Designing a minibinder for thiopurine S-methyltransferase

A lysine, with its long greasy stem and positively charged tip, sits on a helix of thiopurine S-methyltransferase from Allomyces macrogynus. That helix and the nearby loops form the site considered here for a 76-residue minibinder. Every structure and binding effect below is a prediction, not a measurement.

Target sequence: MMPATQKSLAEESAAITSHWERSWQAPAQMWDNGLPPPALIKVVNEGRVPTGRVLVPGCGGGYDLPVLASPSRFALGLDVSSIAVNKAHETLRTNNVPEDQAAVIKADFFTFTNADLPPQLVQQTVPAPNPKAAPQFDAMFDYTFLCSFPPAWRRRWATRTAELIKPGGILITLMCPLAVYRGGPPYALSVKIYRALMRDDFEELEMNECESLPGNIGVEMLALWRRKEAGATSA

Starting binder: LLTYKELMKIYREIMKEKWPELKELVKDKLLEELPDMSKEEREKEIEEMARDYMKRGSKRFKRALEKNPGLYEEDE

This is the structural model for those sequences.
């Protein structure tokens, strides 16, 4: 039996190689929630998220919603999963988020309309919006949502995102996982891919390194994008 | 046990050996997902993206060492 304290250089090199190979895969904690990302907290605290209505698609357990909710900003969480929606309701209750500052609905990001909006948003809109039309938001926060779709769905996501954000509104992407590997979910993304998806309908405002939760260190960056005005595409 | 600095040196040497494989993975991703990119533009982006990934992997490796201090001796 080998002594426990004696390791060869070859054994240590193999451990390093194994760690490198695992780092090419998506982080195991990518889907581990419970806390909002520090990058979102920072951008909100610095006043860089618009007032008005903010959409959080694929909100999961809803941990981002209390960060976004304020007297001047209504945060709407959206998920197709009843389990996620119920957990997000619990998150809002335990954080004492007023009902006039946030809500969660069960809906499909790609198809929901003004008819699906909670009363707080419908009653505050003057004039009343067309119930069959896509809702319009001042901002959207995408985190761990785009990466849940295979690459074939990315253009649909980009088109729908542009449809849901008012001209001049802000898309906030906590881009992850910024990695190079095959398969998913989560499917690997890159800054280049985001730029290709966004260039038709959005102007890049910021592209920054950011603080991450421990499990996501090294695979995230924060970007802000402005939704273009109609007819701004002549070049 | 090796020191922290010695482990980081070994890590970097291994990454140099893996550099061609990393660039091939990046190339394959760009060809699959951004096929309209010109060959010249793609070759430039492969280098830039591979370097960025190496930097990010180094951060993750340092984090793993920090979580497991029994794996190395302190530097002098």
């Amino acid at each position: 039996m080998m002594p426990a304290t004696q390791k060869s250089l070859a054994e240590e090199s193999a451990a390093i190689t194994s760690h490198w190979e695992r780092s090419w895969q998506a982080p195991a904690q990518m889907w581990d929630n419970g806390l909002p990302p520090p990058a979102l907290i920072k951008v909100v605290n610095e006043g860089r998220v618009p007032t008005g209505r903010v959409l959080v698609p694929g909100c999961g357990g809803g941990y981002d919603l209390p960060v976004l909710a304020s007297p001047s900003r209504f945060a709407l969480g959206l998920d197709v999963s009843s389990i996620a929606v119920n957990k997000a309701h619990e998150t809002l209750r335990t954080n004492n988020v007023p009902e006039d500052q946030a809500a969660v609905i069960k809906a499909d990001f790609f198809t929901f309309t003004n008819a699906d909006l909670p009363p707080q948003l419908v009653q505050q809109t003057v004039p009343a919006p067309n119930p069959k039309a896509a809702p319009q938001f001042d901002a959207m926060f995408d985190y761990t949502f785009l990466c849940s779709f295979p690459p074939a769905w990315r253009r649909r996501w980009a088109t729908r995102t542009a449809e849901l954000i008012k001209p001049g509104g802000i898309l906030i992407t906590l881009m992850c996982p910024l990695a190079v590997y095959r398969g998913g979910p989560p499917y690997a993304l890159s800054v280049k891919i985001y730029r290709a998806l966004m260039r038709d309908d959005f102007e890049e405002l910021e592209m920054n390194e950011c603080e991450s939760l421990p499990g996501n260190i090294g695979v995230e960056m924060l970007a802000l994008w402005r939704r273009k005005e109609a007819g701004a595409t002549s070049a | 046990l090796l020191t922290y600095k010695e482990l980081m040196k070994i890590y970097r040497e291994i990454m140099k050996e893996k550099w061609p494989e990393l660039k091939e993975l990046v190339k394959d991703k760009l060809l699959e997902e951004l096929p309209d990119m010109s060959k010249e533009e793609r070759e430039k982006e492969i280098e830039e993206m591979a370097r960025d990934y190496m930097k990010r992997g180094s951060k993750r490796f340092k984090r793993a060492l920090e979580k497991n201090p029994g794996l190395y001796e302190e530097d002098e």

The starting binder has no reliably modelled position on the target. Each variant makes replacements in the binder and is compared with the baseline, the best design so far.

1. Q: As a quick check, is leucine 34 to phenylalanine a predicted gain, loss or wash?

A: A gain. The binder now settles onto the target, with Phe34, in the loop between its helices, against target Lys192, Ile193 and Ala196. The broader ring probably covers this nonpolar patch better than leucine. Phe34 enters the baseline.

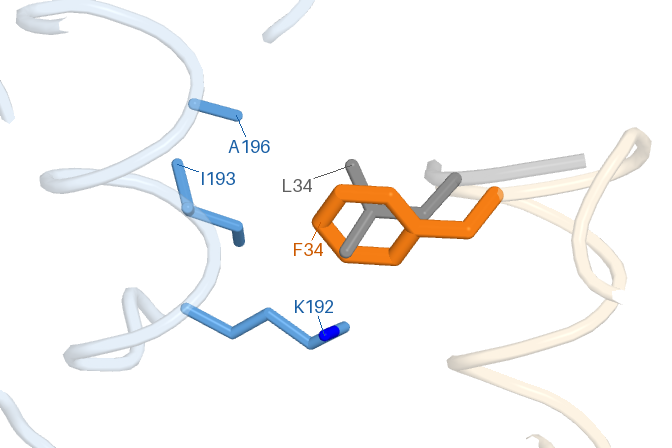
Leucine 34 to phenylalanine beside target Lys192, Ile193 and Ala196, with the old side chain gray, the new one orange and target residues blue. These views use one predicted model apiece and draw its polar contacts as dashes; only those that persist from model to model count as bonds in the text.

2. Q: Is predicted binding increased, decreased or unchanged by leucine 1 to serine, glutamate 21 to methionine and lysine 29 to tyrosine?

A: Greatly decreased, and the binding position becomes uncertain. In the binder's first helix, Glu21 rests on target Trp24, while Lys29 lies against Val180 and hydrogen-bonds to the Tyr181 backbone. Leu1 has no lasting contact. Disturbing the helix contacts may be the cause, but the replacements cannot be separated.

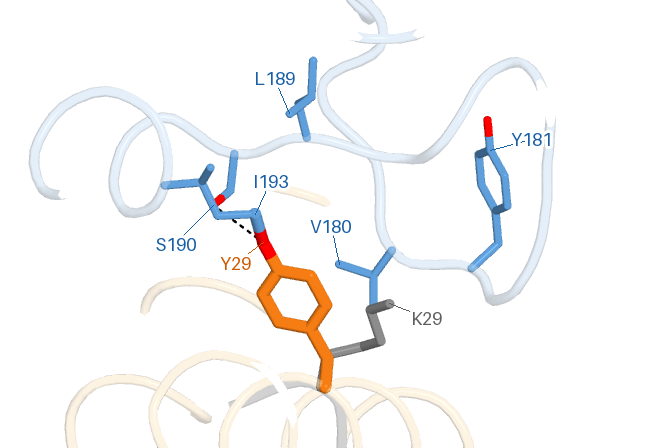
Lysine 29 to tyrosine near target Val180 and Tyr181.

3. Q: Do leucine 2 to tyrosine, tyrosine 11 to threonine and arginine 56 to isoleucine favour or disfavour binding in the model?

A: They strongly disfavour it, leaving no dependable placement. Baseline Leu2 touches target Glu12, and Tyr11 touches Ile16 and Trp20. Arg56, in the second helix, forms a salt bridge with target Glu209, hydrogen-bonds to the Gly218 backbone and lies against Gly218 and Met221. Isoleucine can make neither polar interaction, so it is a plausible culprit.

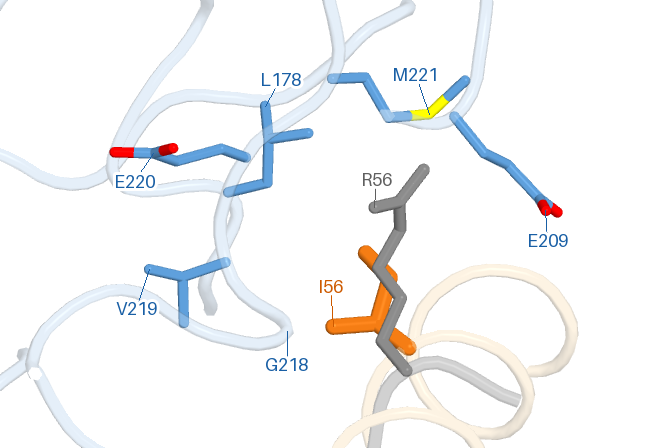
Arginine 56 to isoleucine near target Glu209, Gly218 and Met221.

4. Q: Is the binder predicted to bind better with leucine 22 to tryptophan, glutamate 32 to tryptophan and arginine 56 to phenylalanine?

A: No, far worse, with no settled pose. Baseline Leu22 meets target Trp24, and Glu32 has no regular partner. Phenylalanine, like isoleucine, lacks Arg56's charge and hydrogen-bond donors, though the bulky tryptophans may also contribute.

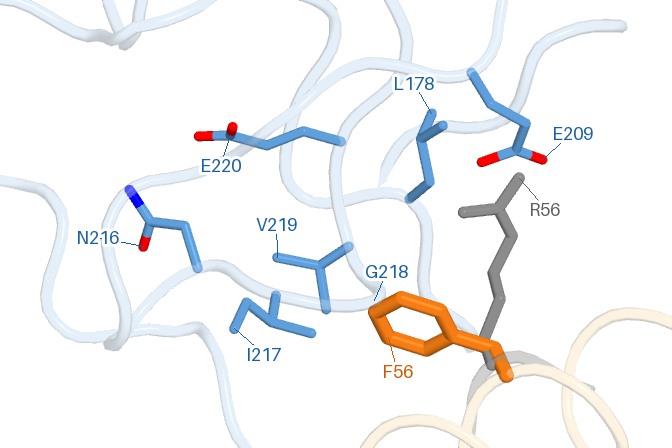
Arginine 56 to phenylalanine, overlaid on the baseline pose near target Glu209 and Gly218.

5. Q: Suppose we swap in tyrosine 11 to phenylalanine, methionine 15 to alanine and arginine 63 to histidine. Is that a predicted upgrade?

A: Yes, an upgrade. Position 11 lets go of target Ile16 and Trp20, and position 15 of Trp20. His63, in the second helix, keeps target Ile217 but loses Pro214, and binder Lys59 loses its salt bridge to Glu209. These losses do not explain the gain, but suggest that those contacts are dispensable. All three replacements carry forward.

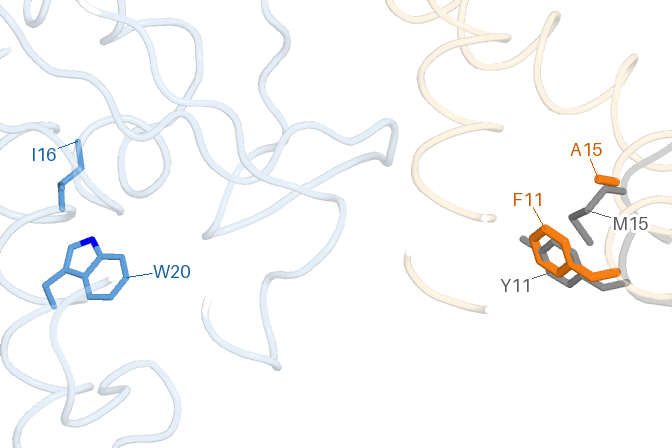
Tyrosine 11 to phenylalanine and methionine 15 to alanine, with target Ile16 and Trp20.

6. Q: Is predicted binding enhanced by leucine 25 to tyrosine, glutamate 32 to glutamine and glutamate 33 to phenylalanine?

A: No, sharply diminished, and the model cannot place the binder with confidence. Baseline Leu25 touches target Val180, while Glu32 has no consistent contact. Glu33, late in the first helix, pairs with target Arg154 and leans on Ile193. Losing that charge pair may matter, as may the larger side chain at 25.

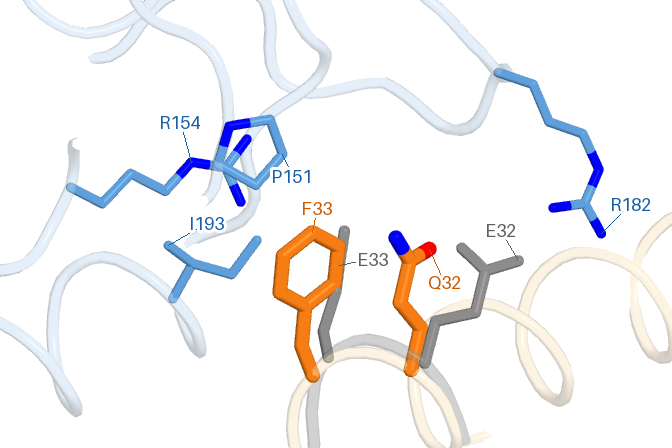
Glutamate 33 to phenylalanine and glutamate 32 to glutamine, overlaid on the baseline pose near target Arg154, Arg182 and Ile193.

7. Q: Do isoleucine 10 to alanine, lysine 29 to alanine and glutamate 45 to aspartate add up to a predicted gain, loss or wash?

A: A gain. Position 10 stays out of steady contact, and Ala29 only grazes target Val180, which Lys29 rested against. In the second helix, Asp45 keeps the salt bridge to target Lys192 without glutamate's packing, and binder Leu30 now reaches that lysine. A closer fit around it may explain the improvement. All three join the baseline.

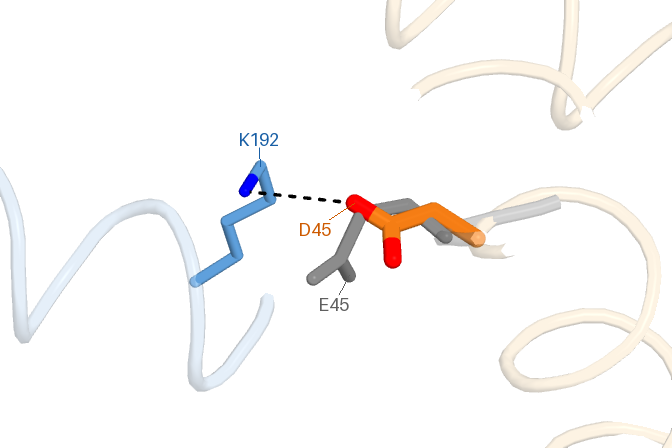
Glutamate 45 to aspartate beside target Lys192.

8. Q: How would you classify predicted binding after leucine 22 to isoleucine, leucine 25 to valine and aspartate 28 to asparagine: increased, decreased or unchanged?

A: Greatly decreased. Neutral Asn28 loses the salt bridge to target Arg182, while Val25 retains Val180. The pose shifts: position 22 goes from brushing Val180 to meeting target Trp20 and Trp24, binder Phe11 reaches Trp20, and binder Leu7 and Ile14 reach Ile16. The added nonpolar contacts apparently fail to compensate for the rearrangement.

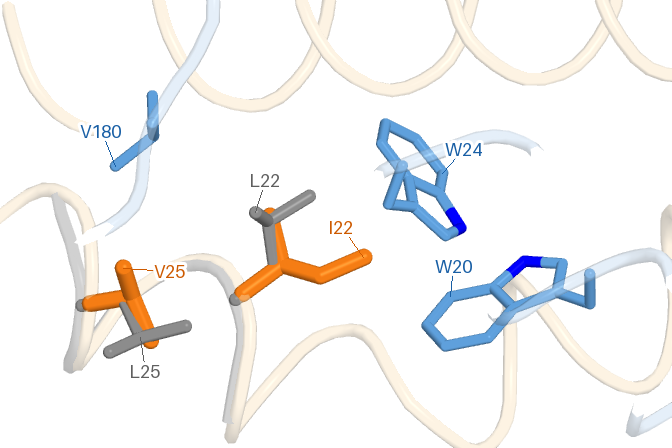
Leucine 22 to isoleucine and leucine 25 to valine near target Trp20, Trp24 and Val180, with the old binder overlaid on the new pose.

9. Q: Is binding predicted to be favoured or disfavoured by phenylalanine 34 to valine, arginine 56 to phenylalanine and arginine 60 to glutamine?

A: Strongly disfavoured, with no trustworthy pose. Valine offers less surface to target Lys192, Ile193 and Ala196, and Phe56 cannot pair with Glu209. Baseline Arg60, in the second helix, hydrogen-bonds to the target's Ile217 backbone and lies along Ile217 and Val219. Any of the three replacements could be responsible.

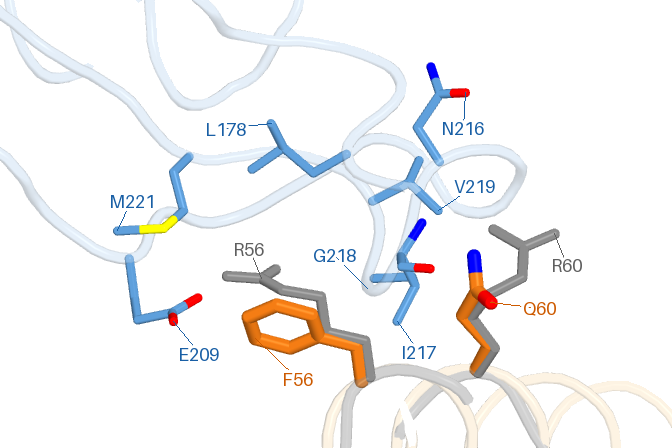
Arginine 56 to phenylalanine and arginine 60 to glutamine, overlaid on the baseline pose near target Glu209, Ile217 and Val219.

10. Q: Does the modelled binder bind better with aspartate 45 to tryptophan, lysine 59 to phenylalanine and arginine 60 to glutamine?

A: No, much worse, and its placement is again unclear. Tryptophan removes an acidic partner for target Lys192. Baseline Lys59 and Arg60 both lie against target Ile217, and the shorter glutamine may not reach that loop's backbone, although it is never tested alone.

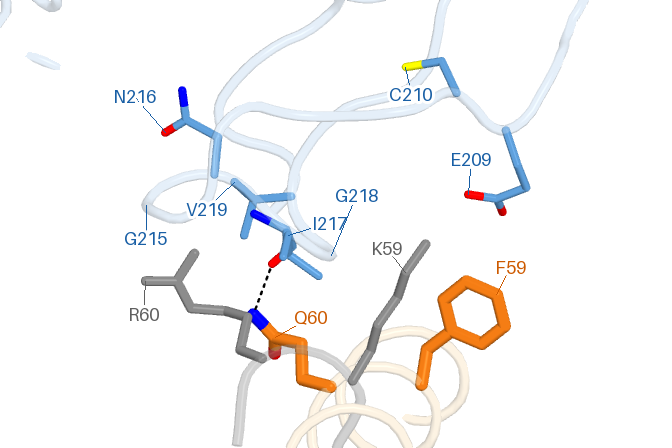
Arginine 60 to glutamine and lysine 59 to phenylalanine near target Ile217 and Val219.

11. Q: Would swapping methionine 37 to tyrosine be a predicted upgrade?

A: No, a large downgrade. This loop position still lies against target Lys192 and adds a hydrogen bond to it. Binder Asp45 gains packing with Lys192, Arg56 reaches Leu178, and Lys59 pairs with Glu209. However, binder Glu41 loses its salt bridge to Lys192, and Leu25 leaves Val180. The ring may disturb the fit around the lysine, though the contacts alone do not explain so large a drop.

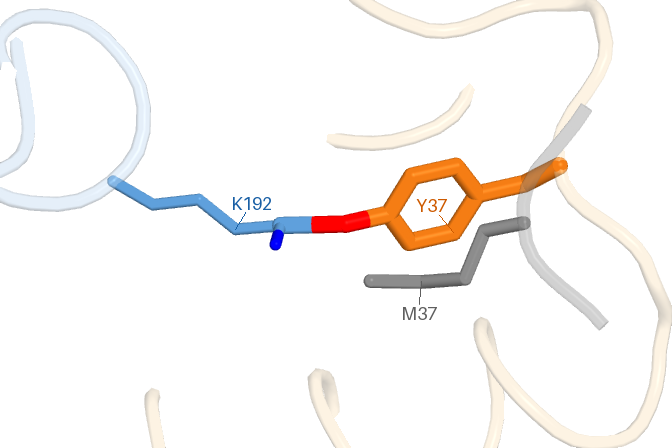
Methionine 37 to tyrosine beside target Lys192.

12. Q: Do arginine 12 to lysine, tryptophan 19 to phenylalanine and methionine 37 to glutamate enhance predicted binding?

A: Yes, they enhance it. Positions 12 and 19 have no stable target contact before or after. Glu37 trades methionine's packing for a salt bridge with target Lys192, and binder Asp45 gains packing there. The new charge pair is a likely but unisolated cause, despite binder Asp52 approaching the similarly charged target Glu209. All three carry forward.

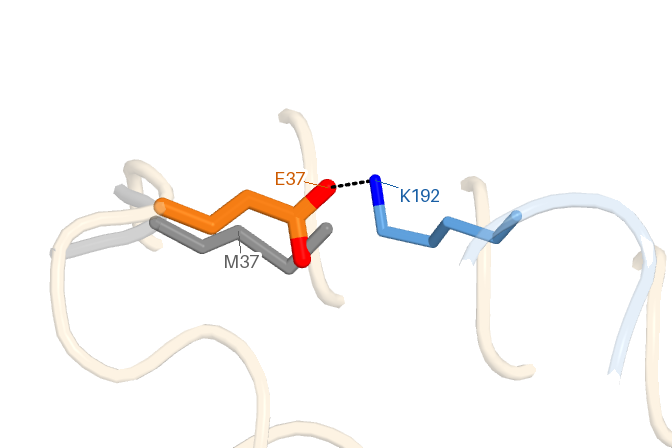
Methionine 37 to glutamate beside target Lys192.

13. Q: Is aspartate 28 to lysine a gain, loss or wash in the prediction?

A: A wash, so Asp28 stays. In this baseline, the first-helix aspartate no longer holds a steady contact, so there is no salt bridge to lose. Lys28 brings positive charge near target Arg182 at little apparent cost, perhaps because both side chains are flexible.

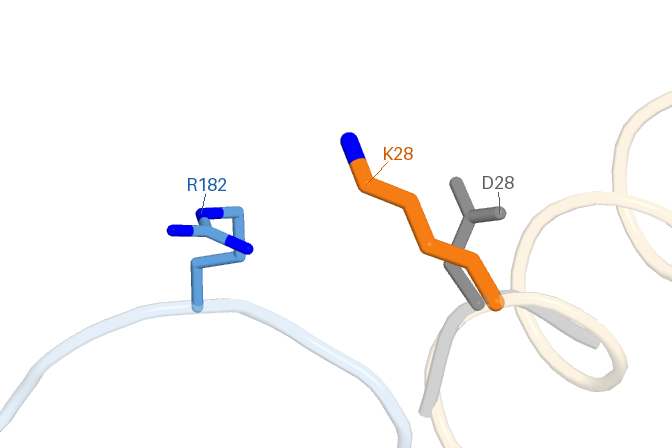
Aspartate 28 to lysine near target Arg182.

14. Q: With leucine 1 to methionine, leucine 25 to glutamine and aspartate 36 to glutamate, is predicted binding increased, decreased or unchanged?

A: Essentially unchanged, and the baseline stands. Loop positions 1 and 36 make no persistent target contact either way, while Gln25 touches target Val180 as leucine does.

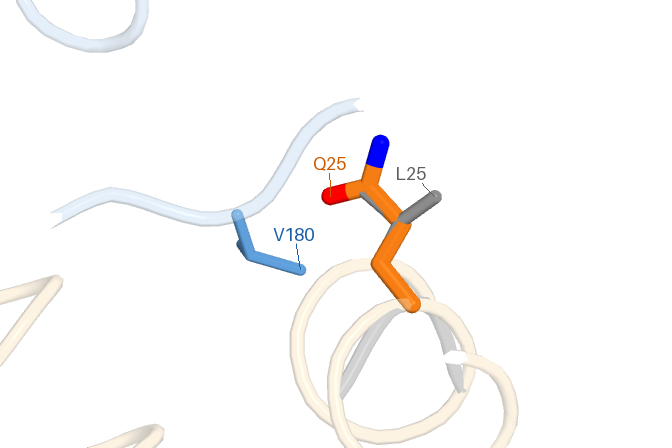
Leucine 25 to glutamine near target Val180, with the old binder overlaid on the new pose.

15. Q: On its own, does leucine 25 to glutamine favour or disfavour predicted binding?

A: It does neither, so Leu25 stays. Glutamine's carbon stem probably substitutes for leucine against target Val180, suggesting that this contact does not need a fully nonpolar side chain.

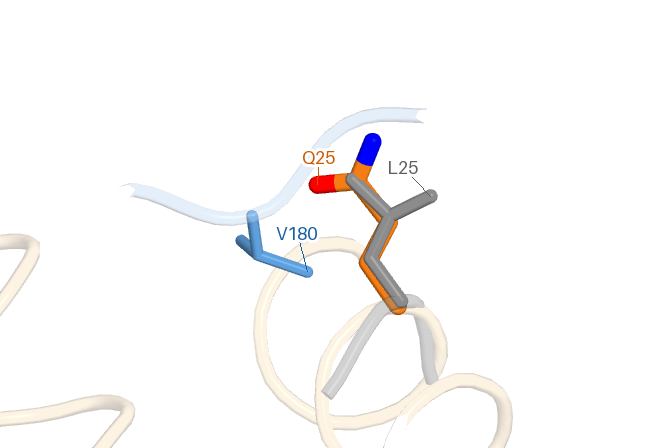
Leucine 25 to glutamine beside target Val180.

The best design is variant 12, which combines the replacements from variants 1, 5, 7 and 12. It is predicted to bind far better than the start, with a confidently modelled interface.

Final binder: LLTYKELMKAFKEIAKEKFPELKELVKDALLEEFPDESKEEREKDIEEMARDYMKRGSKRFKHALEKNPGLYEEDE

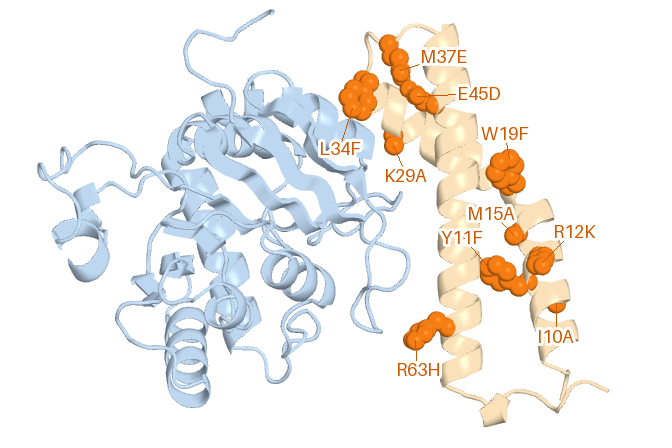
The final complex, with the target pale blue, the binder pale orange and side chains that differ from the start as orange spheres.

What does this target want? The predictions favour an aromatic ring at binder position 34, covering target Lys192, Ile193 and Ala196, with Leu30 against the lysine and the acids Glu37 and Asp45 meeting its charge. In the final model, binder Glu33 and Glu32 also pair with target Arg154 and Arg182.

On the second helix, they favour long, positive hydrogen-bond donors: Arg56 for target Glu209 and the Gly218 backbone, and Arg60 for the Ile217 backbone. Binder Tyr53 hydrogen-bonds to the target's Ala179 backbone and touches Val180, while Lys59 and His63 rest on Ile217. Position 25 accepts leucine or glutamine, and position 28 aspartate or lysine.

The predictions argue against tyrosine at 37 and against pursuing contacts with target Ile16, Trp20 and Trp24 at the cost of the pose. They also discourage removing the charges at binder positions 33, 45, 56 and 60, though that evidence comes only from combined replacements.